# Changing a nanobody against a DUF3024 protein

The target is a DUF3024 domain-containing protein from Brevibacterium. The nanobody's site spans its C-terminal loop and neighbouring strands and helices.

Target sequence: MAIPERDIRRIEEWCLEHSPEELRQRTYVTCTVSRLLVTISLWNLCPGRSGEDHDWIEETFARLRYTASRGEWSIYRMNRNLRWRYYDLFMPSPDINAALRCIDRDETFAFWG

Starting nanobody: QVQLQESGGGLVQAGGSLRLSCAASERIYRLWKMGWFRQAPGREREFLAQIKVDFGRIYYAESVKDRTTISRDNAKNTVYLEMNNLNADDTGIYFCAAKRLPITKSEPGGPYWGQGTQVTVSS

This is the structural model for those sequences.
């Protein structure tokens, strides 16, 4: 039915690890849980285009889906058309750390913007 | 737009080393991560190494991690790849890649690719 609590805590911890205090005034990562989905965003304080004010820019770049009937995580990435697509280079897994490592290693440069 | 220019390729003897440079047109603190890939003839592009702006998170492909080093020089907006103990299987085109923090929603964060530099290892 729901995402395991220990998995939610691990994902939140992972997001904090990518938001170190010395950089947080310029960049940070958020994880937003909604039912069986966790959406991961990169936030940056950007100067904007010439003549514009500084704005925080959110770039939602990864989505973790928990399939409760199988107890497994899968990864979705944002494609160039701003649509979520299944990331087929990650085999669904009950191990949230495997999914998070895949996003960290990002050996295809599919995530983080 | 991020423009990347690789340099340092060429002919190297087996057992030797390479040191490649990748100069970026954008200030380094806005390049969220940079990395190196290579492509041998008839093979798919292969990940080698990456370095993230969040203070040196570095990842290496398992096949090369024992002889490969990636580093950054922030003042020069440059990333380096050093690889030792070269063999013929290391021959290929080496590419630099980067992702940047977006400036606007209409400008993509990447990936941006350099043109590549040829490395040839003689046996």

The target's loop holds the aromatic Phe109 and Trp112 beside the acidic Asp106, while its strands present Leu42, Asn44 and Glu59. Numbering runs sequentially along each chain and follows no antibody scheme. All structures and binding outcomes here are computed rather than measured. Each mutant is built on and compared with the baseline, the best design so far.

## 1. Lys99→Arg

Lys99, in the binder's CDR3, hydrogen-bonds to the target backbone at Phe109, Phe111 and Gly113. Is the Lys99→Arg mutant predicted to bind worse?

Yes, worse, so lysine stays. The mutant has no reliable placement on the target. Arginine keeps the charge, but its broad, flat end probably cannot fit where lysine's compact amine meets the backbone oxygens.

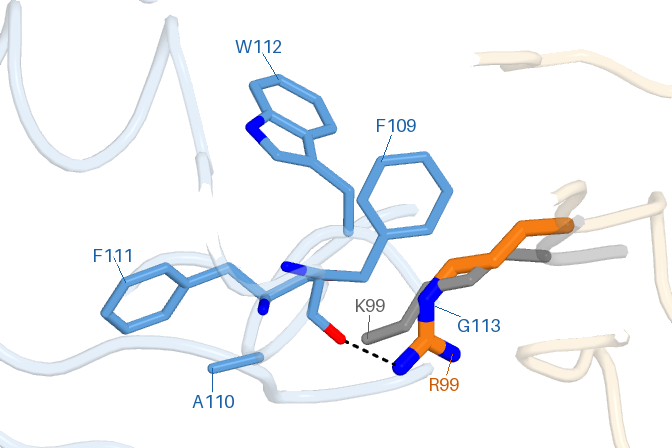
Lys99→Arg beside target residues Phe109 to Gly113, with the old side chain gray, the new one orange and the target's residues blue. The close-ups each come from a single predicted structure, whose polar contacts are dashed; some don't hold up in repeat predictions, and the text doesn't count them.

## 2. Arg30→Asn

The binder's Arg30, in CDR1, hydrogen-bonds to the backbone of target Leu45. Would Arg30→Asn be a step backward?

No, it is a predicted step forward and becomes the baseline. Asn30 makes no lasting contact with the target, so the contacts do not explain the gain, though the old bond appears dispensable.

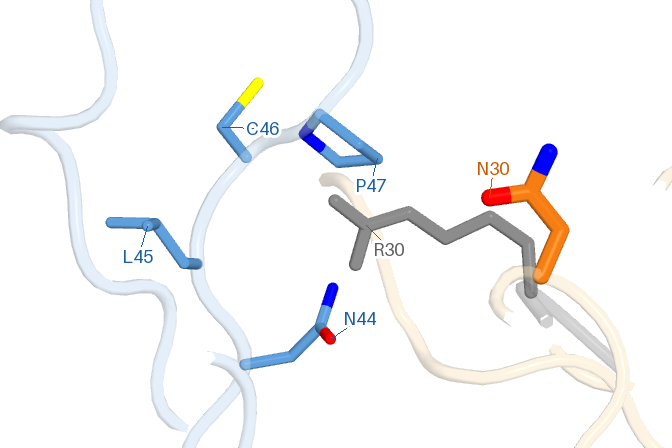
Arg30→Asn with target residues Asn44 to Pro47.

## 3. Tyr59→Asp + Lys105→Tyr

In the binder, Tyr59 of CDR2 rests against target Arg105, while Lys105 of CDR3 has no stable partner. What does Tyr59→Asp + Lys105→Tyr do to predicted affinity?

It reduces it, and the baseline stands. The modelled complex is too uncertain to show new contacts. Trading an aromatic ring for a negative charge near target Asp104 may be unfavorable, but either change could be responsible.

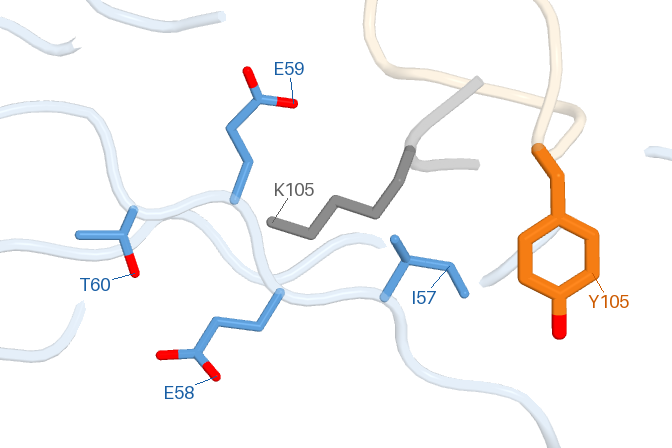
Lys105→Tyr, laid onto the earlier design's pose, with target residues Ile57 to Thr60.

## 4. Met34→Phe

Met34, in the binder's CDR1, only grazes target Phe109. Would Met34→Phe be a gain or a loss for modelled binding?

Neither one, so methionine remains. Phe34 also just brushes Phe109, suggesting that a ring here adds little buried surface. A salt bridge appears between binder Lys105 and target Asp55 without evident benefit.

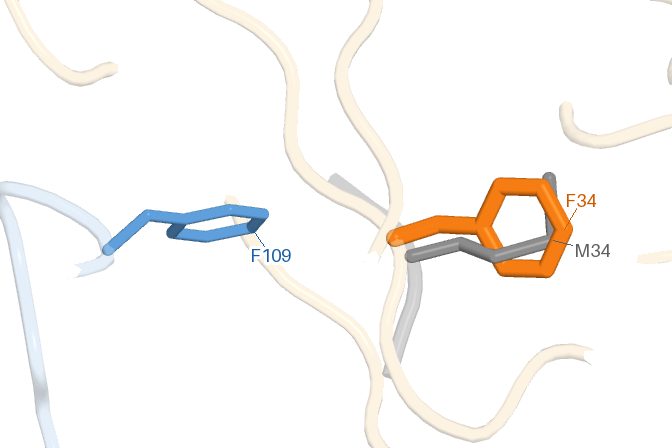
Met34→Phe with target Phe109.

## 5. Gly110→Glu

The binder's Gly110, in CDR3, makes only glancing contact with target Gly113. Is the Gly110→Glu mutant expected to bind worse?

No, far better, and it is the new baseline. Glu110 lies against target Arg80, and binder Tyr60 gains a backbone hydrogen bond to target Arg105. An acidic side chain plausibly suits this basic patch, which also includes target Arg77.

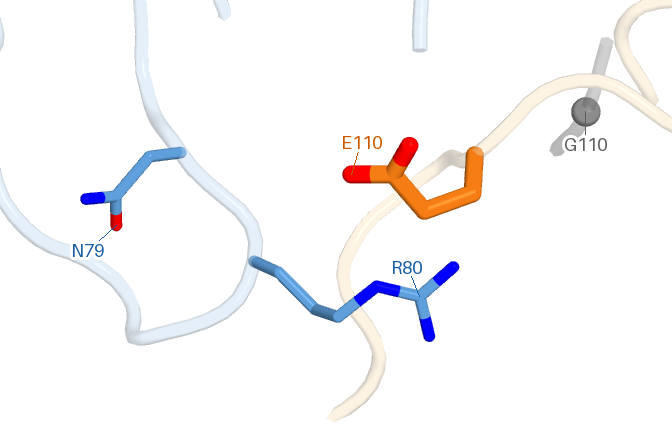
Gly110→Glu with target Asn79 and Arg80.

## 6. Glu107→Val

Glu107 in the binder's CDR3 has no regular contact with the target. Would Glu107→Val set predicted binding back?

No, it is more like standing still, and the change is not kept. Val107 only skims target Glu59, probably too lightly for its hydrophobic side chain to matter.

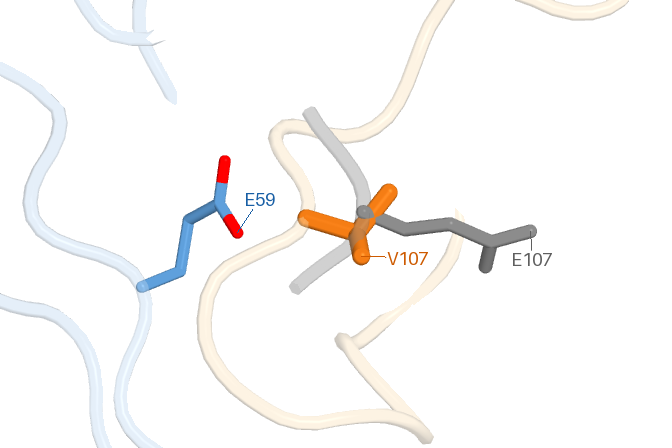
Binder Glu107→Val with target Glu59.

## 7. Phe55→Val + Pro102→Met

Binder Phe55, in CDR2, has no settled target contact. Pro102, in CDR3, nestles against target Leu42, Asn44 and Glu59, with a backbone hydrogen bond to Asn44. How does Phe55→Val + Pro102→Met affect computed affinity?

It reduces it sharply, and both changes are dropped. Val55 meets target Leu23. Met102 contacts target Glu59 and Gly113, and its backbone bond moves to Glu59, while binder Arg57 loses a salt bridge to target Asp104. Removing proline's rigid ring may loosen CDR3 from Leu42 and Asn44, although the two changes cannot be separated.

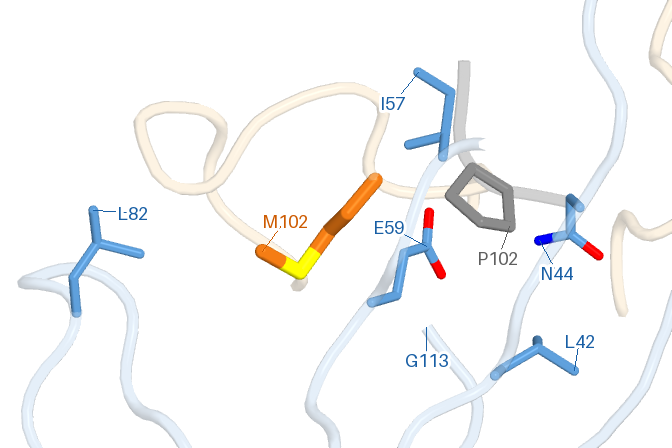
Pro102→Met with target residues including Leu42, Asn44, Glu59 and Gly113.

## 8. Leu101→Ser

Leu101, in the binder's CDR3, presses against target Leu42 and Asn44. Is Leu101→Ser a predicted gain or loss?

A large loss, so leucine stays. Ser101 touches and hydrogen-bonds to Asn44 but no longer reaches Leu42, and binder Pro102 loses its hold on both. The new bond seems a poor exchange for hydrophobic bulk that also helps seat the next residue.

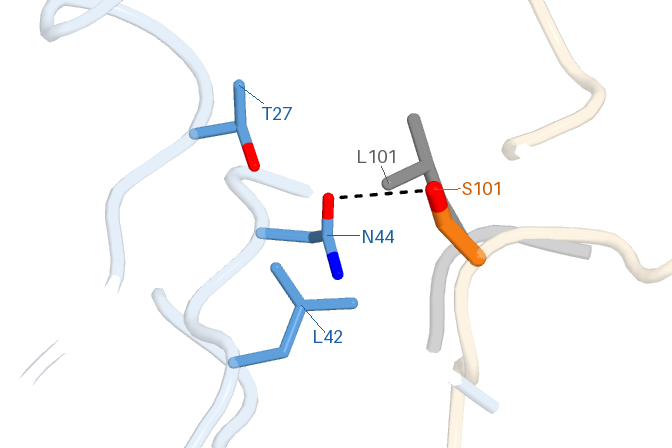
Leu101→Ser with target Thr27, Leu42 and Asn44.

## 9. Lys105→Glu + Pro108→Ser

In the baseline's CDR3, Lys105 now leans on target Ile57, and Pro108 on target Arg80. Is the Lys105→Glu + Pro108→Ser mutant predicted to bind worse?

Yes, far worse, and neither change is kept. Both new residues retain only faint contact with those partners, and binder Pro102 again comes away from target Leu42 and Asn44. The charge reversal, the added flexibility or both may reshape the loop.

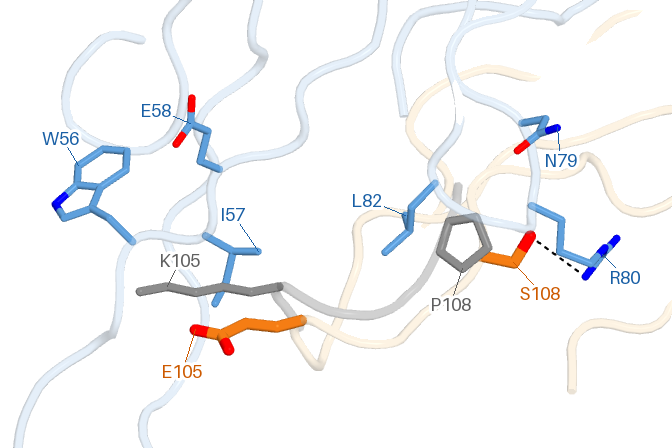
Lys105→Glu + Pro108→Ser with target residues including Ile57, Glu58, Arg80 and Leu82.

## 10. Lys52→Arg + Ile103→Thr

Binder Lys52, in CDR2, forms a salt bridge with target Asp104 and hydrogen-bonds to its backbone. Ile103, in CDR3, sits against target Cys46. Would Lys52→Arg + Ile103→Thr be a step backward?

No, the prediction is a step forward, and both changes join the baseline. Thr103 still sits against Cys46, while Arg52 only brushes target His18 and Trp112. The salt bridges from binder positions 52 and 57 to Asp104 are gone, so they seem inessential. These contacts offer no clear reason for the gain, and neither change can take the credit alone.

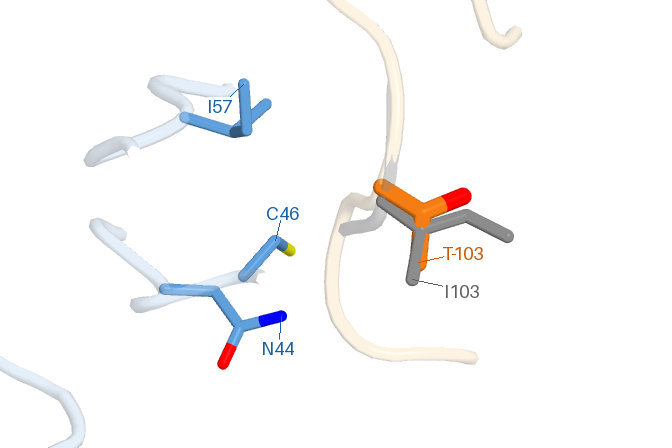
Ile103→Thr with target Asn44, Cys46 and Ile57.

## 11. Lys105→Arg

In this baseline, Lys105 of the binder's CDR3 lacks a consistent target contact. What does Lys105→Arg do to predicted affinity?

It leaves it about the same, so lysine remains. The arginine finds no partner either, and keeping the charge at a loosely engaged position probably alters little.

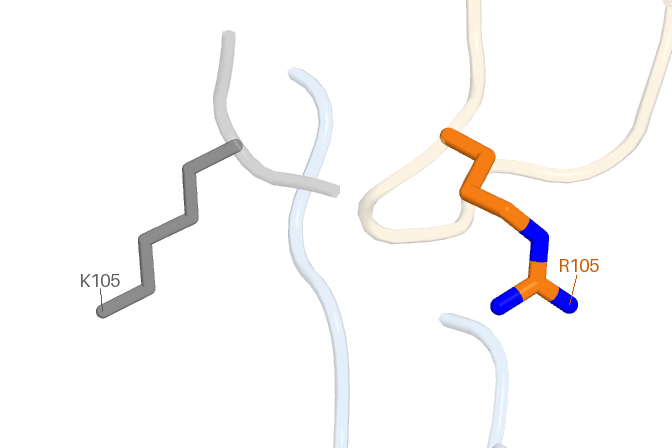
Lys105→Arg, with the old binder laid onto the new pose and no target residue near enough to draw.

## 12. Trp32→Phe + Pro108→Val

Binder Trp32, in CDR1, lies against target Leu42 and Trp112, while Pro108, in CDR3, now just grazes target Arg80 and Leu82. Would Trp32→Phe + Pro108→Val be a gain or a loss for computed binding?

Neither, and the baseline holds. Phe32 keeps the same partners, and Val108 settles against target Met78 and Leu82. A smaller aromatic ring may suffice at position 32, though the two changes could also offset each other.

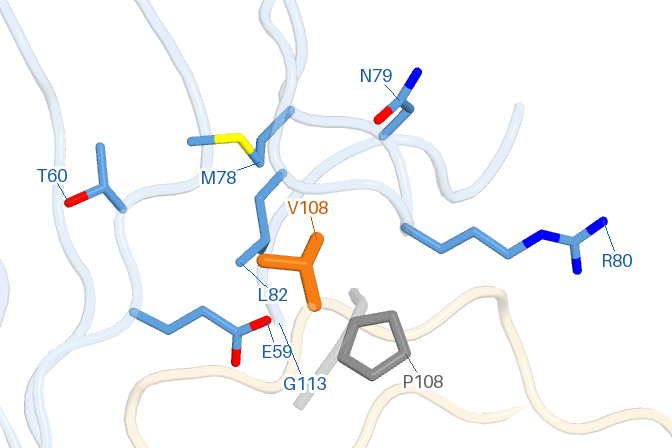
Pro108→Val with target residues including Met78, Arg80 and Leu82.

## 13. Phe55→Thr + Lys105→Arg

Phe55 in the binder's CDR2 now rests on target Pro20, and Lys105 in CDR3 remains unpartnered. Is the Phe55→Thr + Lys105→Arg mutant expected to bind worse?

Yes, worse, so it is set aside. Thr55 only skims target Pro20 and Leu23, the new arginine hydrogen-bonds to the backbone of target Trp56, and binder Lys99 loses contact with target Trp112. Since Lys105→Arg alone makes little difference, the likelier cause is the loss of the ring covering Pro20.

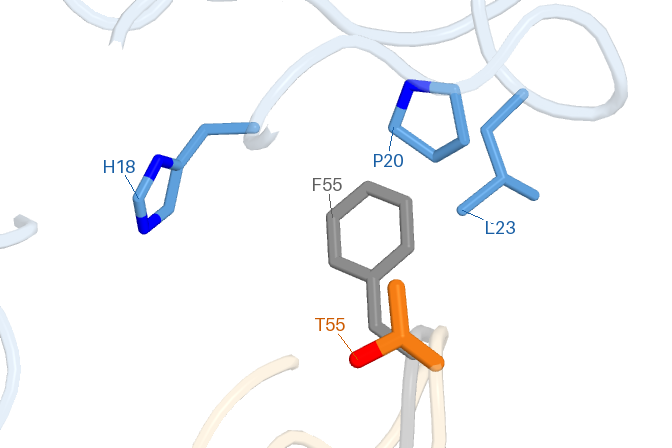
Phe55→Thr with target His18, Pro20 and Leu23.

## 14. Ala97→Gln

Ala97, at the base of the binder's CDR3, sits against target Phe109. Would Ala97→Gln be a step backward?

Yes, predicted binding worsens greatly, and alanine stays. No dependable arrangement of the complex emerges. Several binder residues surround Phe109, and a longer, polar glutamine probably crowds that pocket.

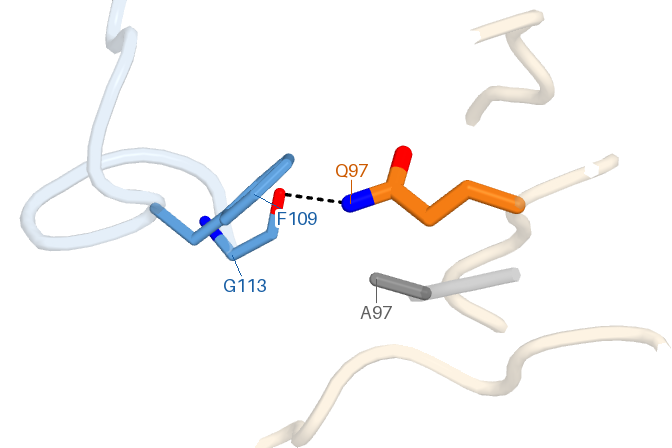
Ala97→Gln with target Phe109 and Gly113.

## 15. Gly109→Glu

The binder's Gly109, in CDR3, lightly touches target Gly113. What does Gly109→Glu do to modelled affinity?

It lowers it greatly, so glycine remains. Glu109 still only brushes Gly113. Binder Arg52 gains contact with target Trp112, but Lys33 and Lys99 lose theirs, and Leu101 leaves target Leu42. The loop may need glycine's backbone freedom, or the acid may be repelled by nearby target Glu59.

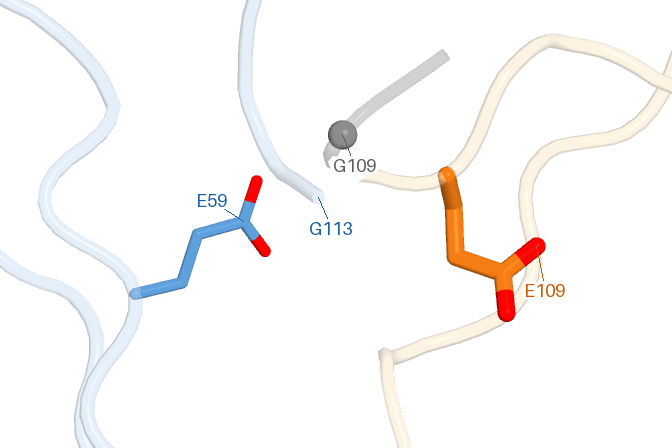
Gly109→Glu with target Glu59 and Gly113.

## 16. Pro102→Phe

Pro102 in the binder's CDR3 still fits against target Leu42, Asn44 and Glu59, with its backbone bond to Asn44. Is Pro102→Phe a gain or a loss for predicted binding?

A large loss, and proline is kept. Phe102 contacts target Asn44 and Cys46, without the backbone bond. Binder Leu101 slips from target Leu42, and Lys99 no longer lies against target Trp112 and Gly113. New contacts from binder Arg52 to target Asp104 and Trp112 do not compensate. Together with the methionine mutant, this suggests that proline's shape matters more than hydrophobic bulk.

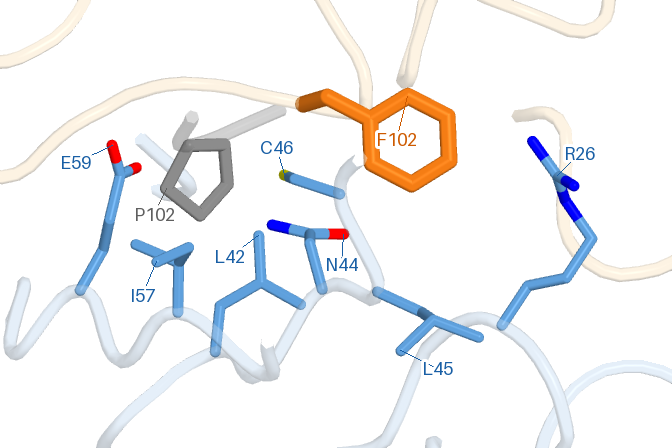
Pro102→Phe with target residues including Leu42, Asn44, Cys46 and Glu59.

## Which design comes out best?

Mutant 10 does. It carries Arg30→Asn + Lys52→Arg + Ile103→Thr + Gly110→Glu and is predicted to bind far better than the starting nanobody. In its confidently modelled interface, binder Glu110 forms a salt bridge with target Arg77.

Final sequence: QVQLQESGGGLVQAGGSLRLSCAASERIYNLWKMGWFRQAPGREREFLAQIRVDFGRIYYAESVKDRTTISRDNAKNTVYLEMNNLNADDTGIYFCAAKRLPTTKSEPGEPYWGQGTQVTVSS

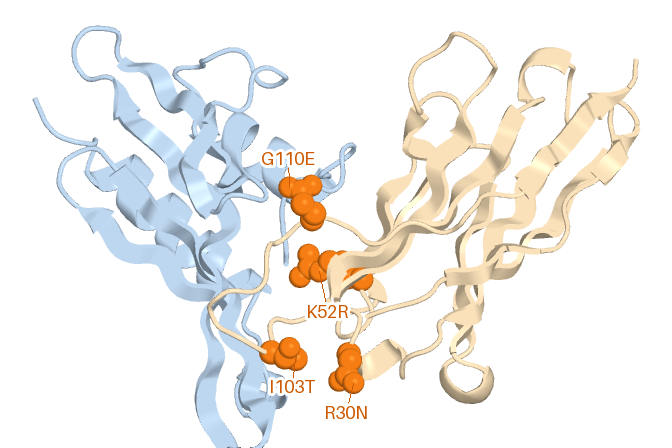
The whole final complex, with the target pale blue, the binder pale orange and the side chains that differ from the start as orange spheres.

## What does this target want from a binder?

The predictions favor a snug pocket around target Phe109, lined by binder Phe37, Gln50, Pro111 and a small Ala97. Two binder lysines hold the same loop: Lys33 pairs with target Asp106, and Lys99 bonds to the backbone.

At target Leu42 and Asn44, they favor hydrophobic Leu101 followed by rigid Pro102. Aromatic rings suit binder position 32, against target Leu42 and Trp112, and probably position 55, against target Pro20. The clearest single gain is an acid at binder position 110, facing target Arg77 and Arg80. Binder Asn30 is also favored, as are Arg52 and Thr103 as a pair, for reasons the contacts leave open.

In the binder, the predictions argue against a long side chain at 97, arginine at 99, a small polar residue at 101, bulky replacements for Pro102 and glutamate at 109. A new hydrogen bond or salt bridge is not expected to pay when it comes at the cost of CDR3's fit against the target's strands and C-terminal loop.